The site on this target, a DUF4377 domain-containing protein from Flavobacteriaceae, is crowded with aspartates and glutamates, with small hydrophobic patches between them. A binder must cover those patches without stranding carboxylates away from water or a polar partner. Structures and outcomes here reflect how a prediction model sees the interface, and none comes from an experiment.

Target: MKTIFFMFLSLTALMGKPTIQDSVVEATYNGYVDEMYEFTDADGSTYGFAEIEASAAQKYDLDSTDLVGKLFRVTYKMDTAVDEEDEEYDIYVIVDLKVLE

Starting nanobody: QVQLVESGGGSVQAGGSLRLSCAASGYTLKYYTIGWFRQAPGKEREGVAALDIRGGKTYYADSVKGRFTVSLDNAKNTVYLQMNSLKPEDTALYYCAALWRRNGRRLDPEYYDYWGQGTQVTVSA

Backbone model:
Amino acid sequence: MKTIFFMFLSLTALMGKPTIQDSVVEATYNGYVDEMYEFTDADGSTYGFAEIEASAAQKYDLDSTDLVGKLFRVTYKMDTAVDEEDEEYDIYVIVDLKVLE
Amino acid sequence: QVQLVESGGGSVQAGGSLRLSCAASGYTLKYYTIGWFRQAPGKEREGVAALDIRGGKTYYADSVKGRFTVSLDNAKNTVYLQMNSLKPEDTALYYCAALWRRNGRRLDPEYYDYWGQGTQVTVSA
């Protein structure tokens, strides 16, 4: 059974504006599959990241076959994309990567 | 920080062809969408064509479909706009631009972060 991570922005009662924090998962890299960077965590949940930020892309080239099977700490965020019919959809974006031993 | 340089503009008669080049430096193109835009005198800048480098997907304005083709030479880090069957209304200053993000409209100039200086295309009747 597939598990989908769902996140609502929670507005907290602070004197400042709410801050959307990046999310973190530890997961094994499966490769670039169906236009996504695919990872699987220890519970078997699959994460598909449509995009990668420049800073993370400079640390690791996820097109390298040498990285498949390695465990990463993946820092990511939700963002919105638009298709050619001007329809909005949610994507997840890799913000940072760190290979773990 | 990508830098873009257009070339290949010039003058041709209607029905002719030109190929524009958008050479990139400073970073590899694979994470970008490259867009071609044009601006005729007295008109707003408009989207012409775009190439999502990683996905290979192309986008064209209705006015150029079937006449213009966008392509990539990955070894030269260069995107081309092949313009066939040129018409006087294609006369404009042509720009290439780069967009890292996937969100936003591919032919909307407001979504693009980096711009070249432009190359002139003139099509005489």
């Amino acid at each position: 059974m597939k598990t989908i991570f769902f996140m609502f922005l929670s507005l907290t009662a602070l004197m400042g504006k709410p801050t959307i924090q990046d999310s973190v998962v530890e997961a094994t890299y499966n490769g670039y599959v169906d236009e996504m960077y695919e990872f699987t965590d220890a519970d078997g949940s699959t994460y598909g990241f449509a995009e990668i930020e420049a800073s993370a892309a400079q640390k690791y080239d996820l097109d390298s076959t040498d990285l498949v099977g390695k465990l990463f700490r993946v820092t990511y965020k939700m963002d919105t994309a638009v298709d050619e019919e001007d329809e909005e959809y949610d994507i997840y974006v890799i913000v940072d990567l760190k290979v773990l031993e | 920080q990508v830098q873009l340089v257009e070339s290949g503009g010039g003058s041709v008669q209607a029905g002719g062809s030109l190929r524009l080049s958008c050479a990139a430096s400073g970073y590899t193109l694979k994470y970008y969408t490259i867009g071609w835009f044009r601006q005729a005198p007295g008109k707003e800048r408009e989207g012409v064509a775009a190439l999502d480098i990683r996905g290979g997907k192309t986008y064209y304005a209705d006015s150029v479909k079937g006449r213009f083709t966008v392509s990539l030479d990955n070894a030269k880090n260069t995107v081309y706009l092949q313009m066939n069957s040129l018409k006087p209304e294609d006369t404009a200053l042509y720009y290439c631009a780069a967009l890292w993000r996937r969100n936003g409209r591919r032919l909307d100039p407001e979504y693009y972060d980096y711009w070249g200086q432009g190359t002139q295309v003139t099509v005489s009747a």

Numbering is sequential along each chain and follows no antibody scheme. Every swap is in the nanobody, and each mutant is compared with its parent, the best design up to that point.

## Mutant 1

R106->L replaces a CDR3 arginine that only grazes target V82. The mutant scores below the parent and has no reliable pose. So little contact does not explain the loss, though the charge may help near an acidic surface.

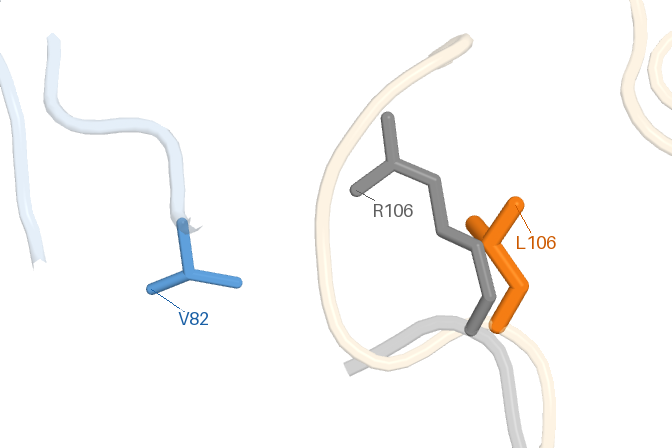
R106->L beside target V82, with the old side chain gray, the new one orange and target residues blue. Each close-up shows one of several predicted models, with close polar atoms joined by dashes; the text goes by what most predictions agree on, which may be fewer bonds.

## Mutant 2

W100->F + N103->H changes CDR3. W100 hydrogen-bonds to the backbone of target I52 and rests on E53, A54 and A57, while N103 bonds to the target's T80 backbone and lies against T80 and A81. Predicted affinity falls sharply, and no dependable pose emerges. Phenylalanine lacks the indole NH donor, but either swap could be responsible.

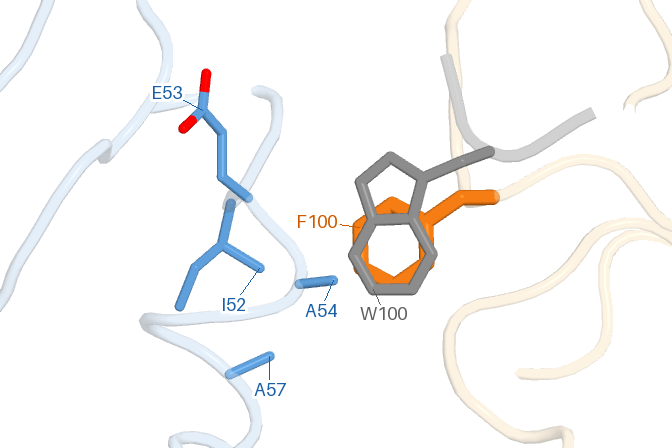
W100->F with target I52, E53, A54 and A57.

## Mutant 3

K57->R alters a CDR2 lysine that forms a salt bridge with target E84. The swap is predicted to be neutral and is not kept. Arginine pairs with target E35 instead, and binder R54 loses its hydrogen bond to target Y37. Trading one acidic partner for another apparently gains nothing overall.

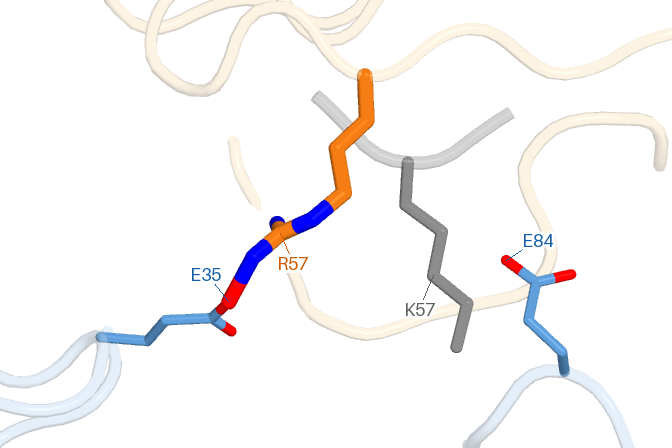
K57->R with target E35 and E84.

## Mutant 4

Y27->L + K30->D acts on CDR1, where Y27 leans on target Q58 and K30 forms salt bridges with target D61 and D63. The pair is predicted to be strongly deleterious, leaving placement uncertain. An aspartate facing carboxylates should be repelled, although the swaps cannot be separated here.

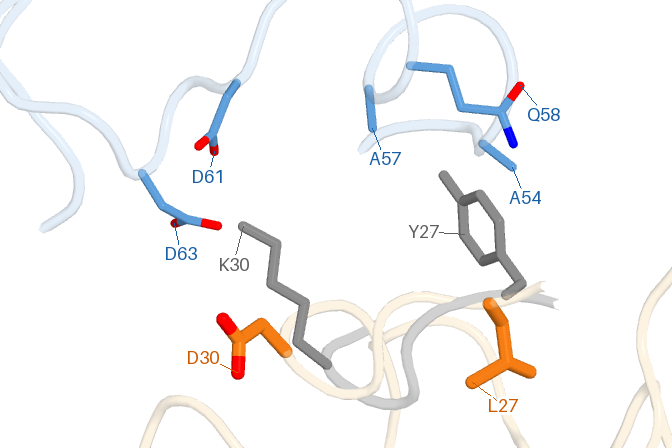
Y27->L + K30->D with target Q58, D61 and D63.

## Mutant 5

R54->S shortens a CDR2 arginine that hydrogen-bonds to target Y32 and Y37, lies against Y32 and pairs with D63. The mutant is predicted to bind worse, and its pose is unresolved. Serine probably lacks both the reach and the charge to serve these partners.

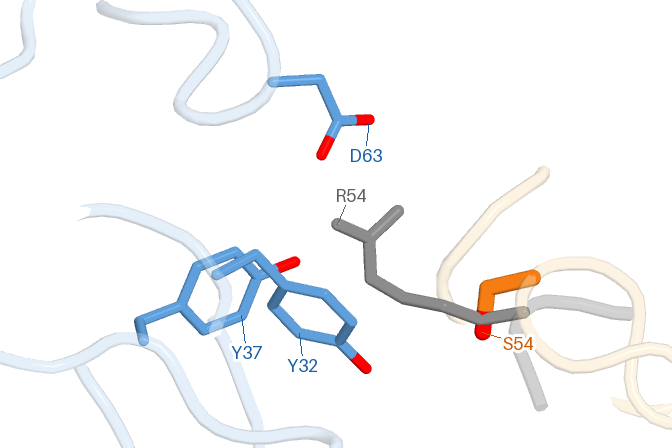
R54->S, overlaid on the parent's pose, with target Y32, Y37 and D63.

## Mutant 6

Y31->A + G104->L replaces a CDR1 ring packed against target I52 and A57, and a CDR3 glycine that brushes target V82. It scores far below the parent, with no trustworthy pose. Removing the ring may uncover a hydrophobic patch, but the leucine's share is unknown.

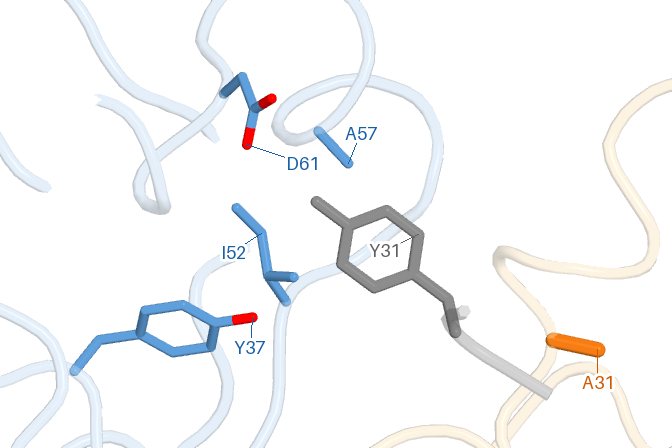
Y31->A, overlaid on the parent's pose, with target I52 and A57.

## Mutant 7

R54->N puts an amide in place of the arginine that engages target Y32, Y37 and D63. Predicted affinity drops steeply, and the binder cannot be placed with confidence. As with serine, hydrogen-bonding ability seems insufficient without length and positive charge.

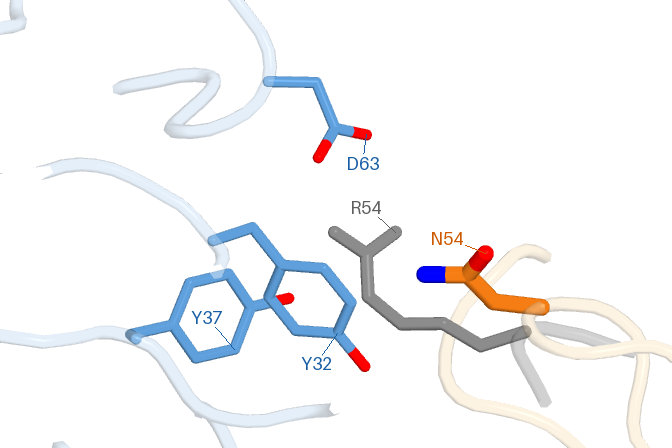
R54->N, overlaid on the parent's pose, with target Y32, Y37 and D63.

## Mutant 8

Y27->L + K30->Y again changes the CDR1 residues that meet target Q58 and the D61/D63 pair. The mutant is predicted to bind much worse and finds no settled pose. Tyrosine avoids charge repulsion but cannot form salt bridges, and the leucine may also contribute.

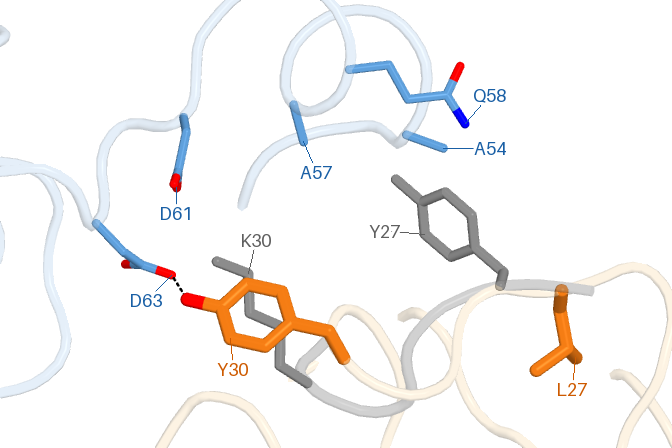
Y27->L + K30->Y with target Q58, D61 and D63.

## Mutant 9

K30->F changes only the lysine paired with target D61 and D63. The swap is predicted to be highly deleterious, with no reliable pose. Losing this lysine is thus costly even with binder Y27 intact, probably because the aspartates need a cation.

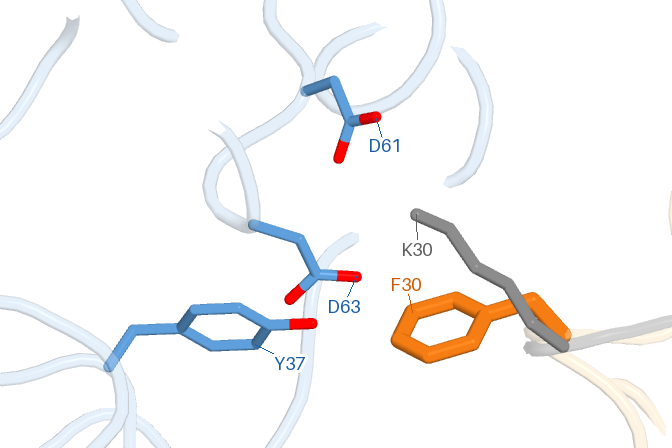
K30->F, overlaid on the parent's pose, with target D61 and D63.

## Mutant 10

R102->F replaces a CDR3 arginine lying against target E51. The mutant scores well below the parent, and its placement is uncertain. Although the arginine makes no salt bridge in the parent, it likely suits these acidic surroundings better than a nonpolar ring.

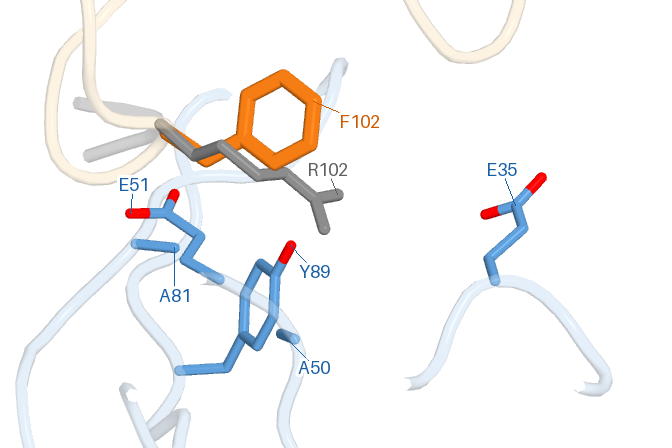
R102->F with target E35, A50 and E51.

## Mutant 11

T28->L changes a CDR1 threonine with no consistent target contact. Predicted affinity rises, and the mutant becomes the parent. Leucine packs against A57 and Q58 on a target helix, plausibly adding nonpolar contact beyond threonine's reach.

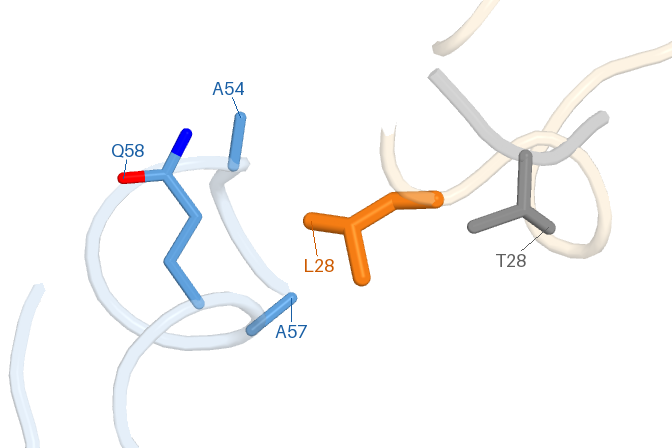
T28->L with target A54, A57 and Q58.

## Mutant 12

G104->L + R105->K alters neighbors in CDR3. G104 skims target V82, while R105 lies against V82 and D86 and forms a salt bridge with D86. The pair is predicted to be strongly beneficial and is carried forward.

K105 keeps those contacts and adds packing on target E84, whereas L104 only brushes T80, V82 and E84. Binder N103 gains packing and a hydrogen bond with target E51. The loop may settle more favorably, but neither swap can take sole credit. L104's presence here points toward Y31->A as the problem in mutant 6.

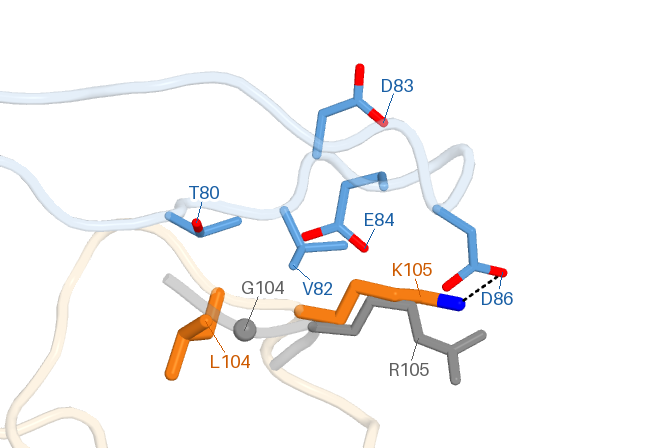
G104->L + R105->K with target T80, V82, E84 and D86.

## Mutant 13

R102->Y replaces an arginine that now makes only glancing contact with target Y32 and E51. The mutant is predicted to bind far worse. Tyrosine hydrogen-bonds to target D79 and packs against D79 and V93, while binder N103 loses its hold on target E51. The new contacts seem to come at the expense of the loop's register, and, as with phenylalanine, a charge is lost.

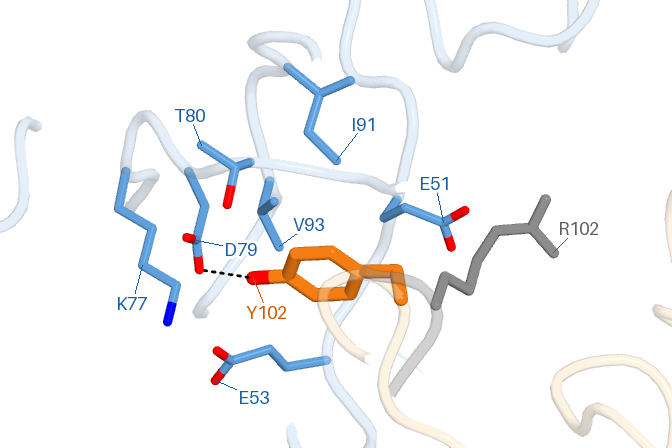
R102->Y, with the parent overlaid on the new pose, near target E51, D79 and V93.

## Mutant 14

N103->Y + L104->I changes the middle of CDR3. N103 hydrogen-bonds to target E51 and the backbones of A50 and V82, and packs on E51 and I91; L104 grazes target T80, V82 and E84. Predicted affinity falls.

Y103 retains the main-chain bonds to target E51 and V82, packs on A50 and E51 and bonds to the E35 backbone, but gives up I91 and the asparagine's other hydrogen bonds. I104 remains peripheral. Its beta branch might strain the loop, though the cause is not isolated.

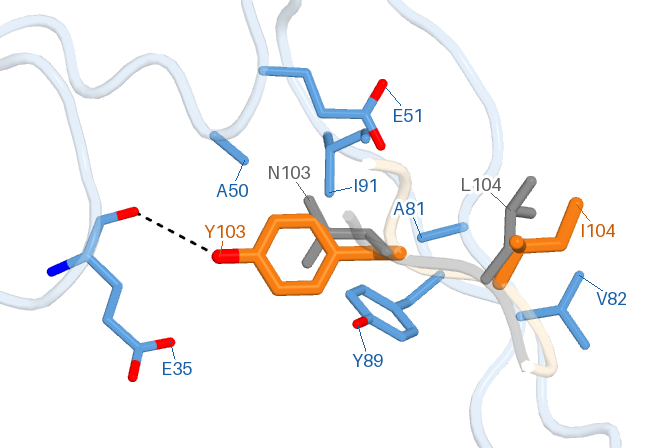
N103->Y + L104->I with target E35, A50, E51, V82 and I91.

## Mutant 15

K30->G + L104->T removes the lysine paired with target D61 and D63 and the leucine skirting T80, V82 and E84. It scores far below the parent. G30 makes no lasting contact, T104 just reaches target V82, and binder N103 loses hydrogen bonds to target E51 and V82. New bonds from binder Y31 to target D61 and the L62 backbone evidently do not compensate. The lost salt bridges are a likely cause, with threonine possibly contributing.

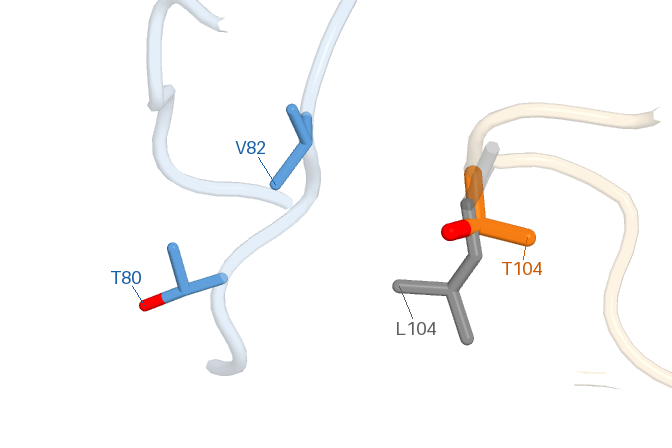
L104->T with target T80 and V82.

## Mutant 16

W100->Y + K105->R changes the tryptophan spanning target I52, E53, A54 and A57, and the lysine on target V82, E84 and D86. The combination is predicted to be deleterious. Y100 keeps the bond to the I52 backbone but misses A57, and R105 keeps the D86 salt bridge but leaves E84. Reduced packing at either position could explain the decline.

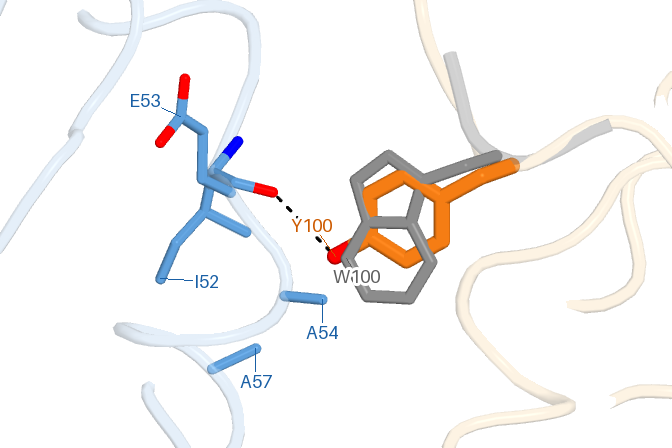
W100->Y with target I52, E53, A54 and A57.

## Mutant 17

N103->Y + R106->K replaces the asparagine engaging target A50, E51, V82 and I91, and an arginine that lightly touches target E84. The mutant scores above the parent and takes its place.

Y103 hydrogen-bonds to target E35, packs on A50, E51 and I91, and preserves the main-chain bonds to E51 and V82. The K106 backbone bonds to target E84. Binder R54 and R102 gain hydrogen bonds to target Y32, and the R102 backbone gains one to E51. Given mutant 14, the tyrosine's value may depend on its neighbors.

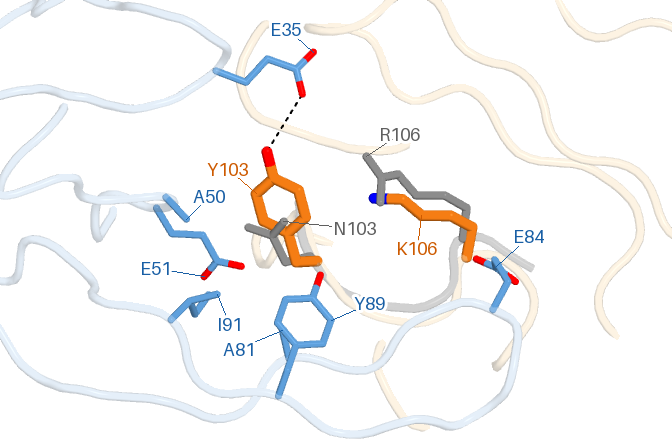
N103->Y + R106->K with target E35, A50, E51, E84 and I91.

## Mutant 18

K106->M replaces the lysine whose backbone bonds to target E84. Predicted affinity falls markedly. Methionine makes no persistent contact, binder Y59 and K105 lose their packing on E84, and binder Y103 loses its main-chain bond to target E51. Binder K57 does regain its E84 salt bridge. Together with R106->L, this suggests that a cation here helps position the loop.

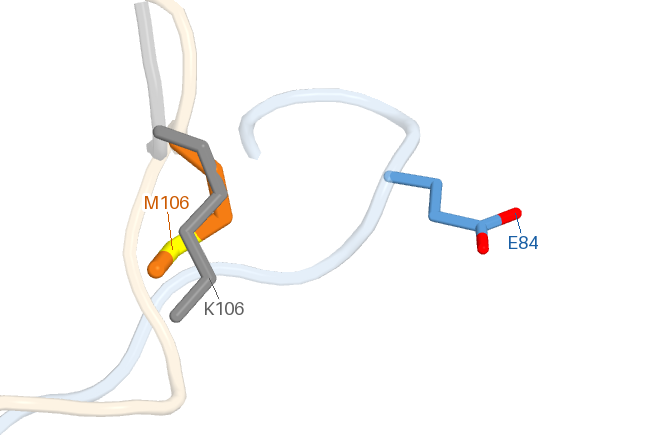
K106->M with target E84.

## Mutant 19

K30->N + W100->V removes the salt bridges to target D61 and D63 and the ring covering target E53, A54 and A57 while bonding to I52. The mutant is predicted to bind much worse, without a credible pose. Both losses probably matter, but their shares are unknown.

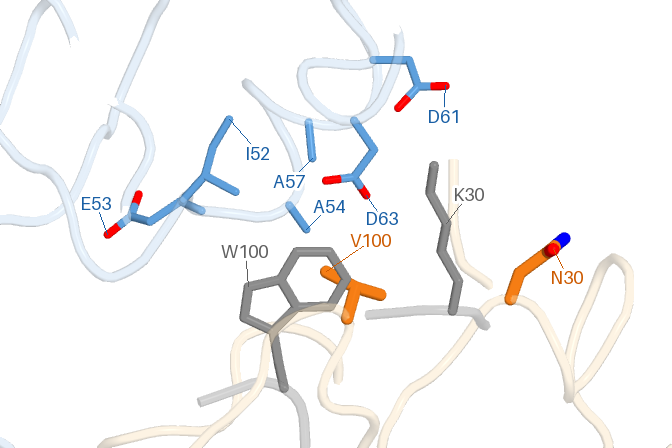
K30->N + W100->V with target I52, E53, A54, A57, D61 and D63.

## The final design and its interface

The best design is mutant 17, carrying T28->L + N103->Y + G104->L + R105->K + R106->K. It scores far above the starting nanobody and has a confidently predicted interface.

Final nanobody: QVQLVESGGGSVQAGGSLRLSCAASGYLLKYYTIGWFRQAPGKEREGVAALDIRGGKTYYADSVKGRFTVSLDNAKNTVYLQMNSLKPEDTALYYCAALWRRYLKKLDPEYYDYWGQGTQVTVSA

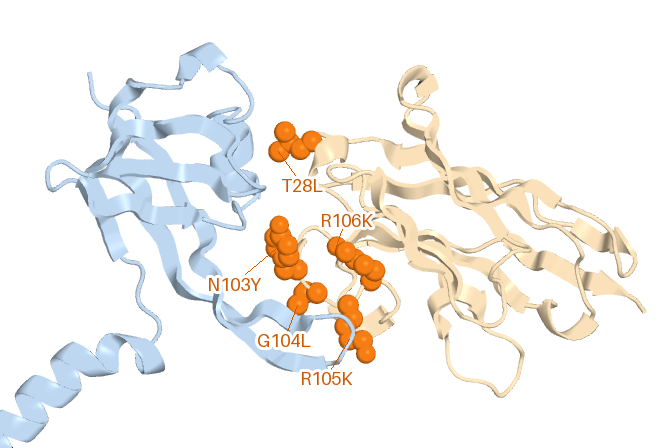
The final complex, with the target pale blue, the binder pale orange and side chains that differ from the start as orange spheres.

The predictions favor long cationic side chains facing the target's acids. Binder K30 pairs with D61 and D63, R54 links D63 to Y32 and Y37, R102 meets E35, and K105 meets D86. Binder R101, never varied, pairs with E51 and D79. Position 106 also appears to need a cation despite forming no salt bridge, while 57 accepts lysine or arginine.

The target's patch around I52, A54, A57 and Q58 favors bulky cover from binder L28, Y31 and W100, although only L28 is tested alone. Binder Y103, accompanied by L104 and K106, covers target A50 and I91 while its main chain bonds to E51 and V82.

The predictions argue against uncharged or acidic residues at binder position 30, short polar ones at 54, aromatics at 102 and hydrophobics at 106. More tentatively, they disfavor smaller side chains at 31 and 100 and beta-branched ones at 104.